# A nanobody against the helical face of a RelE/ParE toxin

The site posed a problem of mixed chemistry: its helices presented nonpolar side chains among lysines, glutamates and asparagines. A binder had to cover the greasy patches without depriving their polar neighbours of water or bonding partners. The target was a type II toxin-antitoxin system RelE/ParE family toxin from Lactobacillus, possibly a single domain of it, and the binder was a nanobody of 117 residues.

Target sequence: MTKKVIFEYYDEKEFKNFLYSLPNKEAAKLLVTINKISEYGLLIAQEQQWVKKLENNLFEIRSIYGSDITRALYFHKSGKYYVITHGFKKKKQKTPDFEKDHAKNIRKRVLKRNKNEN

Starting nanobody: QVQLQESGGGLVQAGGSLRLSCAASGSISSFLYTGWYRQAPGKQRELVAVIIVDDTDYADSVKGRFTISRDNAKNTVYLQMDSLRPEDTAVYYCNAYFRENLLISYWGQGTQVTVSS

Predicted structure:
Amino acid sequence: MTKKVIFEYYDEKEFKNFLYSLPNKEAAKLLVTINKISEYGLLIAQEQQWVKKLENNLFEIRSIYGSDITRALYFHKSGKYYVITHGFKKKKQKTPDFEKDHAKNIRKRVLKRNKNEN
Amino acid sequence: QVQLQESGGGLVQAGGSLRLSCAASGSISSFLYTGWYRQAPGKQRELVAVIIVDDTDYADSVKGRFTISRDNAKNTVYLQMDSLRPEDTAVYYCNAYFRENLLISYWGQGTQVTVSS
Repeated sequence: MTKKVIFEYYDEKEFKNFLYSLPNKEAAKLLVTINKISEYGLLIAQEQQWVKKLENNLFEIRSIYGSDITRALYFHKSGKYYVITHGFKKKKQKTPDFEKDHAKNIRKRVLKRNKNEN
Repeated sequence: QVQLQESGGGLVQAGGSLRLSCAASGSISSFLYTGWYRQAPGKQRELVAVIIVDDTDYADSVKGRFTISRDNAKNTVYLQMDSLRPEDTAVYYCNAYFRENLLISYWGQGTQVTVSS
């Protein structure tokens, strides 16, 4: 099986803890959405509004289950590899600046580390 | 170690029925999500049906003909396929997430369904 997108998690323990904090249906819906993005690719994911670009090399996975809105931020690392930085529940239309800043700090750290390994 | 094993595929005439099974084995038994995907030759793999706890959803192409269900005592998820059409011909894969390990997506080996006209 060849996935079009491969997601890595910056901090697996933190992301697991986030998922465990959600009701089962909300956690499952986010995981299904992540799986669909990996299978269908980003062109279809954007068309279906499963993802949204926030700024250069910063994106949002969008999961809605009933009235509950769950988000995960990610960025492109290299090739097919994308890194999910963290997840959160969204109560307002706009993604909070502190969530974007958190993801951007992770992105800086990961891309610097990746560059040094080359 | 969790393994998913699909069964129930085969050759059937158009208008017929098949029931696919996806059985989970090993030390993990708490389905969080189960979905059935299918892949026809030369086509992208597509999601057909999902069950999340007690909620189900279906691709438009199979609504009213396919039914997904779960038997937790047997750690098994079923896909009942009725009114089968030649365009349902594909390899069907089950996909699951379990509560015990949320970040690992498990896939079965696939089972062939062939619907003759």

All structures were computed, and every effect described came from a model's assessment of the predicted interface, with nothing measured. Residues were numbered sequentially along each chain, without an antibody numbering scheme.

## CDR2 and the lysine opposite it

The first candidate changed the binder's Asp54 to tryptophan (Asp54Trp), and predicted affinity fell. This CDR2 aspartate had formed a salt bridge with the target's Lys25, whereas tryptophan found no stable partner. Losing the charge pair probably accounted for the decline, and the starting design remained the current lead.

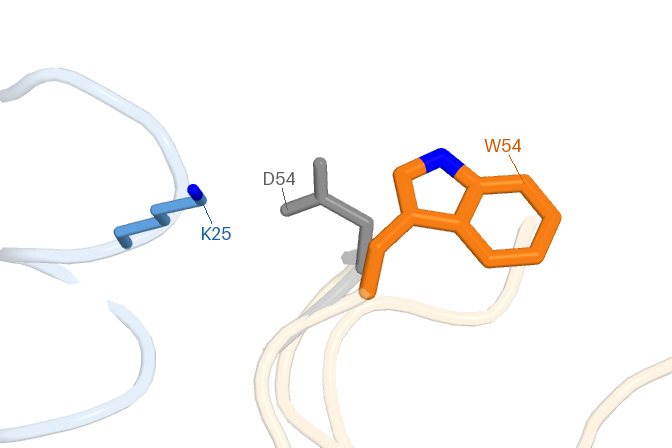
Asp54Trp beside the target's Lys25, with the old side chain in gray, the new one in orange and target residues in blue. Here and below, any dashes link polar atoms that lie close in one sampled model; some don't hold up in repeat predictions, and the text doesn't count them.

## CDR3 along the helices

Ser105Val left predicted affinity about level. Both side chains merely grazed the target's Asn35. Elsewhere, the binder's Tyr97 gained a hydrogen bond to the backbone of target Leu31, while framework residues Tyr37 and Leu47 lost contacts. Valine was not retained.

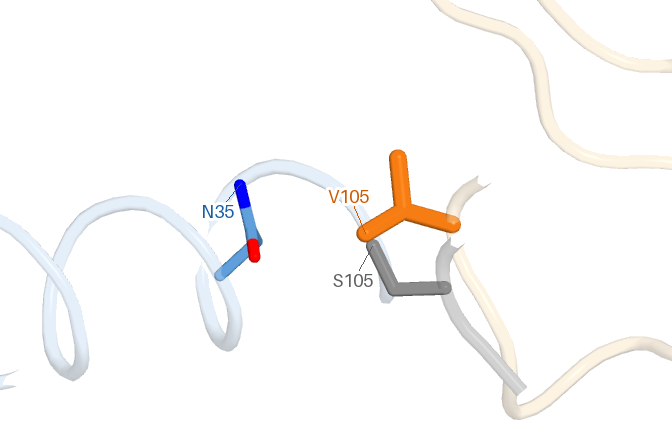
Ser105Val near the target's Asn35.

A candidate combining Glu100Arg and Ser105Asn came out ahead in the prediction and became the current lead. Arg100 made a backbone hydrogen bond to the target's Tyr20, which Glu100 had only brushed, and Asn105 hydrogen-bonded to target Asn35. Two amides can complement each other as donor and acceptor, making the latter pairing plausible, but this comparison could not divide the credit.

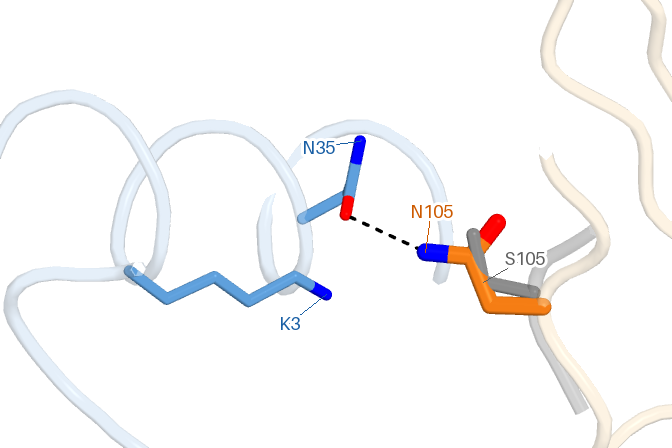
Ser105Asn with the target's Lys3 and Asn35.

With Ser30Asn, Ile52Leu and Leu102Pro added together, predicted affinity rose, and all three were carried forward. Position 30 in CDR1 had no lasting target contact before or after. In CDR2, Leu52 packed against the target's Ala28, Lys29 and Val32, where isoleucine had met Lys25 and Ala28. Pro102 kept leucine's contacts with target Leu19 and Tyr20 and added Lys16. Its compact ring may have suited that surface while stiffening the loop, although its contribution was not isolated.

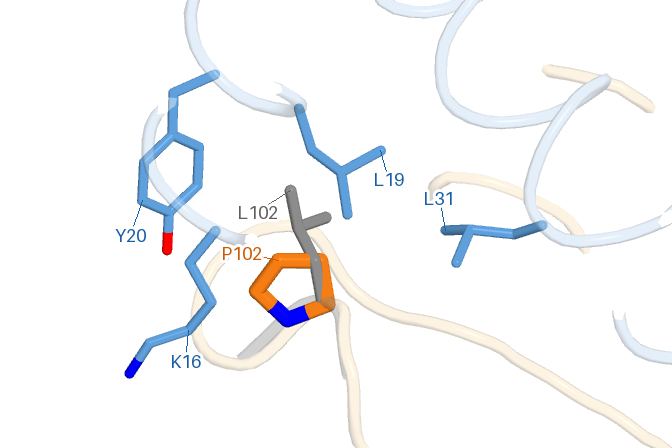
Leu102Pro with the target's Lys16, Leu19, Tyr20 and Leu31.

Reverting one position through Asn105Ser was expected to reduce affinity sharply. The hydrogen bond to target Asn35 disappeared, and the shorter serine only skimmed target Lys3. As a lone change, this showed that asparagine mattered in the current lead, which kept it.

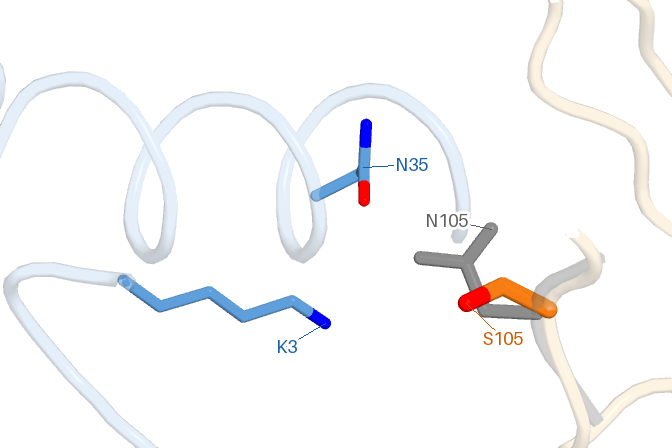
Asn105Ser with the target's Lys3 and Asn35.

## Polar anchors and nonpolar patches across the loops

The candidate carrying Asp55Thr, Tyr97Asp and Arg100Trp finished far behind in the prediction. Previously, Asp55 had paired with the target's Lys25 and hydrogen-bonded to its Tyr65, Tyr97 had rested on Leu31, and Arg100 had lain lightly against Tyr20. The variant could not be placed reliably, so its contacts were unknown. Removing a salt bridge and introducing charge beside a leucine were both plausible costs.

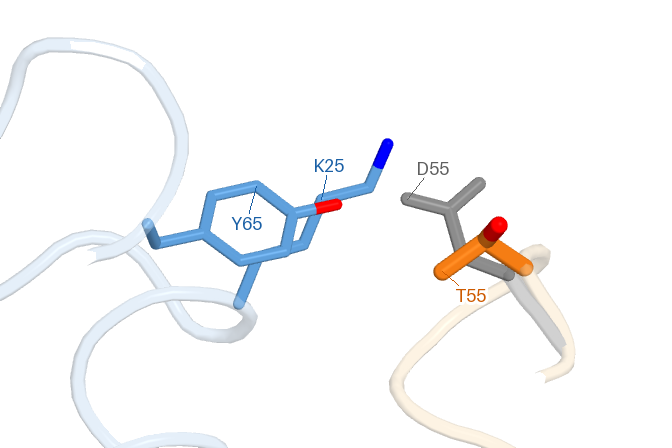
Asp55Thr with the target's Lys25 and Tyr65, the variant laid onto the earlier design's pose.

Predicted affinity also dropped steeply with Tyr33Asp and Pro102Ala. In CDR1, Tyr33 had covered the target's Leu31 and Val32, while aspartate reached only Val32. Alanine exchanged proline's packing for glancing contact with target Leu19 and Leu31. Both changes withdrew nonpolar surface, and either could have been responsible.

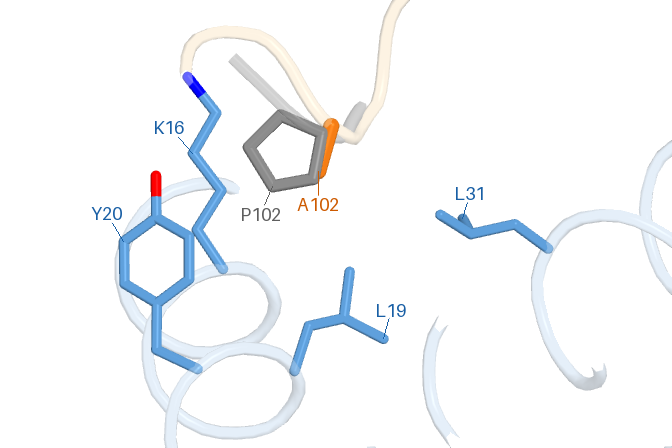
Pro102Ala with the target's Lys16, Leu19, Tyr20 and Leu31.

Leu103Phe with Asn105Ile was expected to reduce affinity greatly. Leu103 had nestled among the target's Tyr9, Glu12, Phe15 and Lys16, and Asn105 had bonded to Asn35. No dependable binding arrangement emerged for this candidate. Phenylalanine may have been too bulky, but the loss of Asn105 had already proved costly on its own.

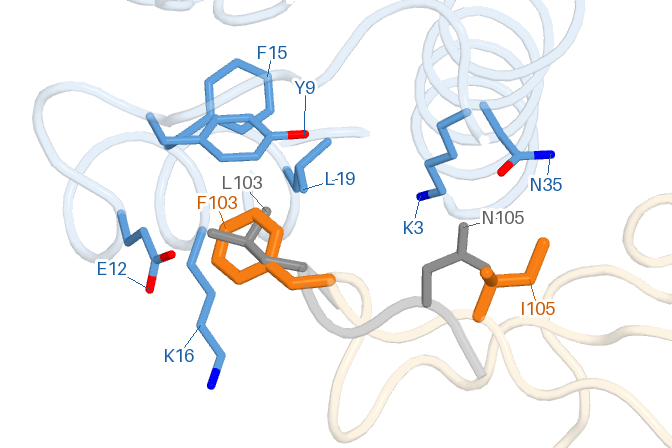
Leu103Phe and Asn105Ile with target residues including Tyr9, Glu12, Phe15, Lys16 and Asn35.

Arg99Lys made no appreciable difference to predicted affinity. Lysine preserved the backbone hydrogen bond and packing with target Tyr20, along with the hydrogen bond to Asn24, against which it also packed. Either long, basic side chain apparently served, and arginine stayed.

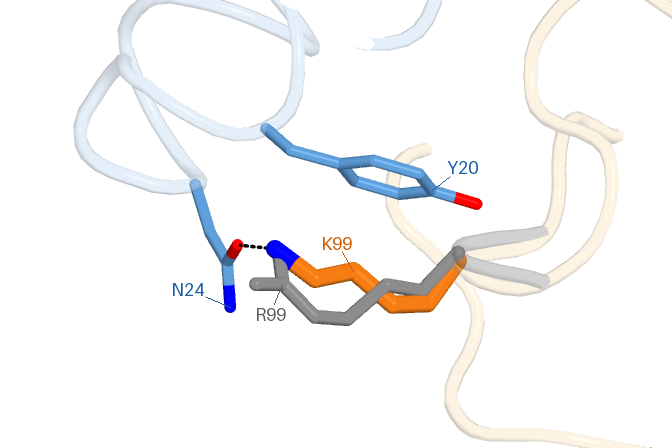
Arg99Lys with the target's Tyr20 and Asn24.

Thr56Ile came out roughly even in the prediction and was not adopted. Neither residue at this CDR2 position engaged the target consistently, so the added hydrophobicity presumably had nothing to act on.

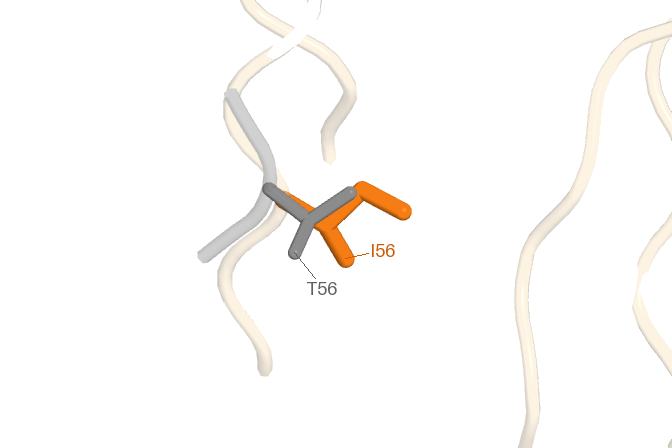
Thr56Ile, with no target residue close enough to be drawn.

When Asp55Glu accompanied Pro102Arg, predicted affinity fell a long way. Glutamate hydrogen-bonded to and packed against the target's Tyr65, but the salt bridges to Lys25 from both binder positions 54 and 55 were lost. Arginine gave up proline's packing and only grazed target Glu12. Two regions were disturbed at once, and conserving the negative charge had not conserved its pairing.

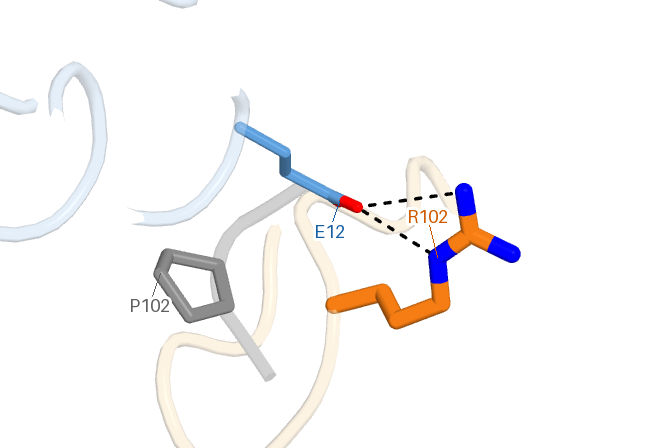
Pro102Arg near the target's Glu12, with the old binder laid onto the new pose.

## The patch around Leu31 and Val32

The pairing of Tyr33Trp and Tyr97Leu landed far behind the current lead in the prediction. Tryptophan retained contact with target Val32 but lost Leu31, which Leu97 still met as tyrosine had. The binder's Leu47, Asn95 and Trp107 also lost their respective contacts with target Tyr40, Asn35 and Glu39, suggesting a wider shift in fit.

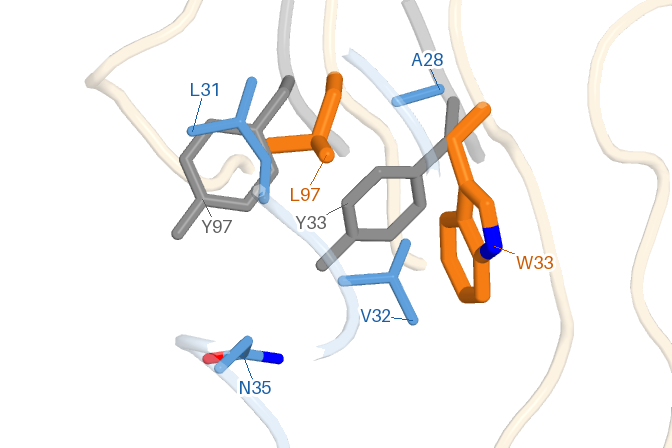
Tyr33Trp and Tyr97Leu with the target's Ala28, Leu31, Val32 and Asn35.

Together, Leu52Ile, Tyr97Phe and Arg99Lys left predicted affinity essentially unchanged. Isoleucine returned to the target's Lys25 and Ala28, phenylalanine stayed on Leu31, and lysine kept the bonds to Tyr20 and Asn24. Unless opposing effects cancelled, neither leucine at 52 nor the hydroxyl of Tyr97 was essential. The current lead stood.

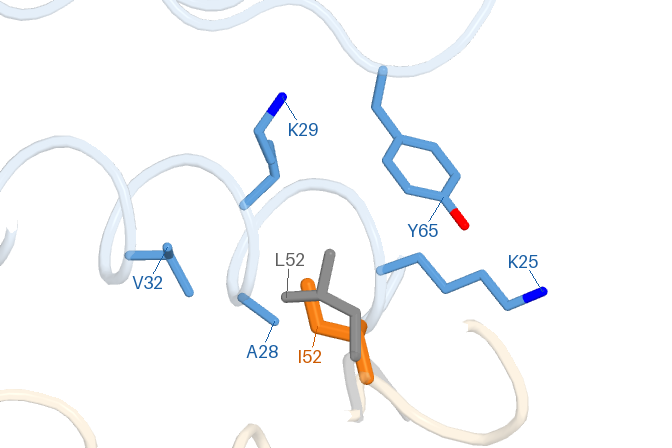
Leu52Ile with the target's Lys25, Ala28, Lys29, Val32 and Tyr65.

Tyr97Val alone was expected to enhance affinity, and this candidate became the current lead. Valine made only slight contact with target Leu31, where tyrosine had packed. Framework Tyr93 gained contact with target Met1, but Leu52 left Lys29, and both Asn95 and Asn105 lost their hydrogen bonds to Asn35. These contacts did not explain the gain, and they cautioned against attributing the value of Asn105 solely to its hydrogen bond.

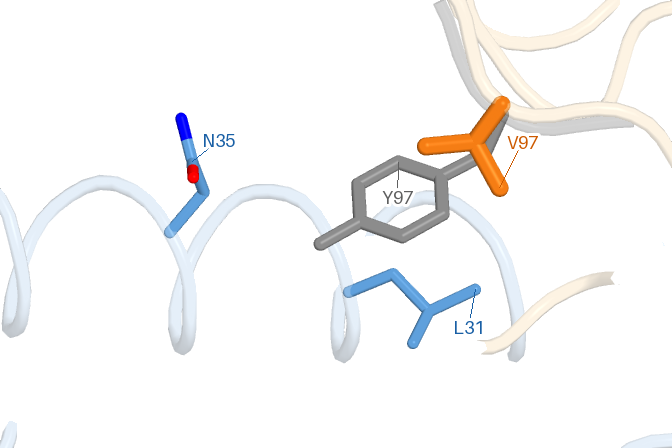
Tyr97Val with the target's Leu31 and Asn35.

## The CDR3 tip and its flanks

Pro102Trp sent predicted affinity sharply down. Tryptophan packed against the target's Leu19, Tyr20, Ala27 and Leu31 but left Lys16, and the binder's Arg100 lost its backbone hydrogen bond to Tyr20. Broader contact thus brought no benefit, possibly because the loop needed the shape proline gave it. Proline was kept.

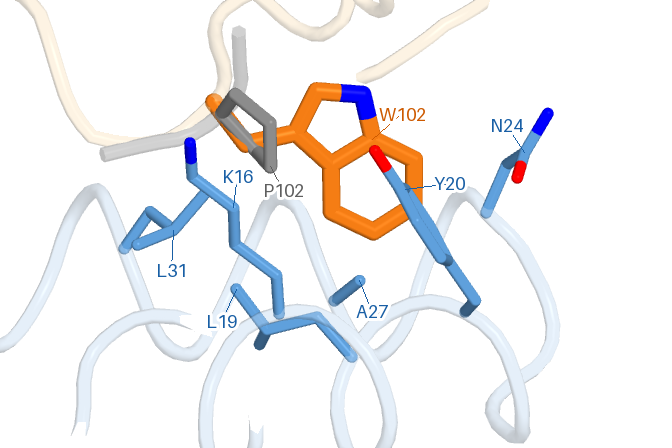
Pro102Trp with the target's Lys16, Leu19, Tyr20, Asn24, Ala27 and Leu31.

A candidate with Asp54Phe, Asn95Tyr and Asn105Asp came out far behind in the prediction. Both asparagines had been just within reach of target Asn35. Tyr95 now packed against and hydrogen-bonded to it, while Asp105 formed a salt bridge with target Lys3. Phe54, however, lost the Lys25 salt bridge and found no replacement. The new bonds did not offset the combined costs, and none of the changes was retained.

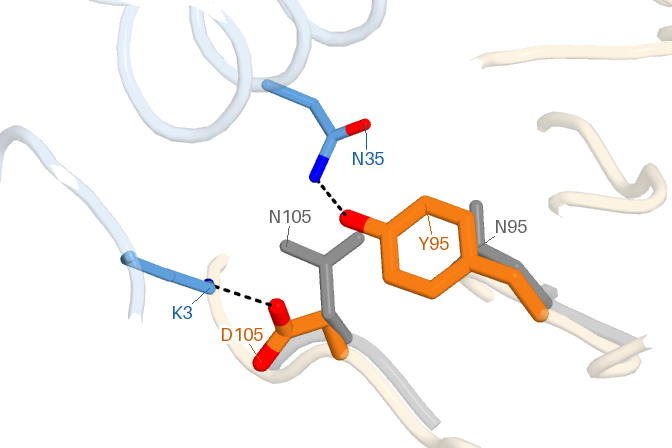
Asn105Asp and Asn95Tyr with the target's Lys3 and Asn35.

## The assembled interface

The best design carried Ser30Asn, Ile52Leu, Tyr97Val, Glu100Arg, Leu102Pro and Ser105Asn. Its predicted affinity was far above that of the starting nanobody, and its interface was modelled with confidence.

Final nanobody: QVQLQESGGGLVQAGGSLRLSCAASGSISNFLYTGWYRQAPGKQRELVAVILVDDTDYADSVKGRFTISRDNAKNTVYLQMDSLRPEDTAVYYCNAVFRRNPLINYWGQGTQVTVSS

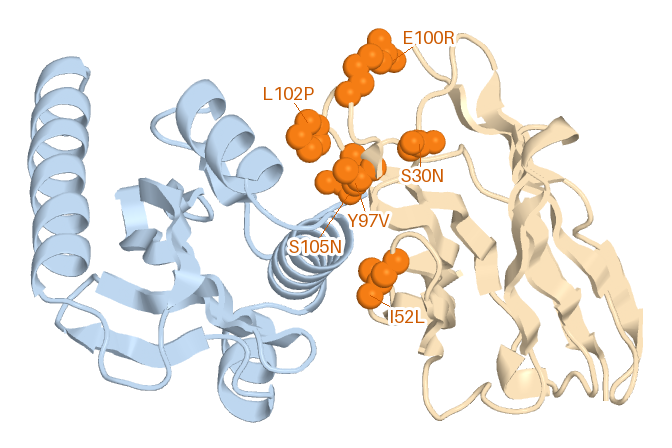
The whole final complex, with the target in pale blue, the binder in pale orange and side chains that differ from the start as orange spheres.

## What the site asked of a binder

The predictions favored aspartates at binder positions 54 and 55 facing the target's Lys25, beside a nonpolar cover of Leu32, Tyr33 and leucine or isoleucine at 52 over target Ala28, Leu31 and Val32. In CDR3, they favored arginine or lysine at 99 for target Tyr20 and Asn24, proline at 102 against Lys16, Leu19 and Tyr20, and leucine at 103 beside Tyr9 and Phe15. Valine at 97 and asparagine at 105 were preferred despite their faint final contacts. The unvaried framework residues Tyr37, Gln44, Arg45 and Leu47 supplied polar bonds to target Asn35, Glu39 and Tyr40.

The clearest things to avoid, each tested alone, were tryptophan at 54 or 102 and a return to serine at 105. Replacements of Tyr33, Asp55 and Leu103 appeared only in unfavorable combinations and warranted caution. Overall, the predictions favored preserved charge pairs and compact, well-fitted side chains over added aromatic bulk.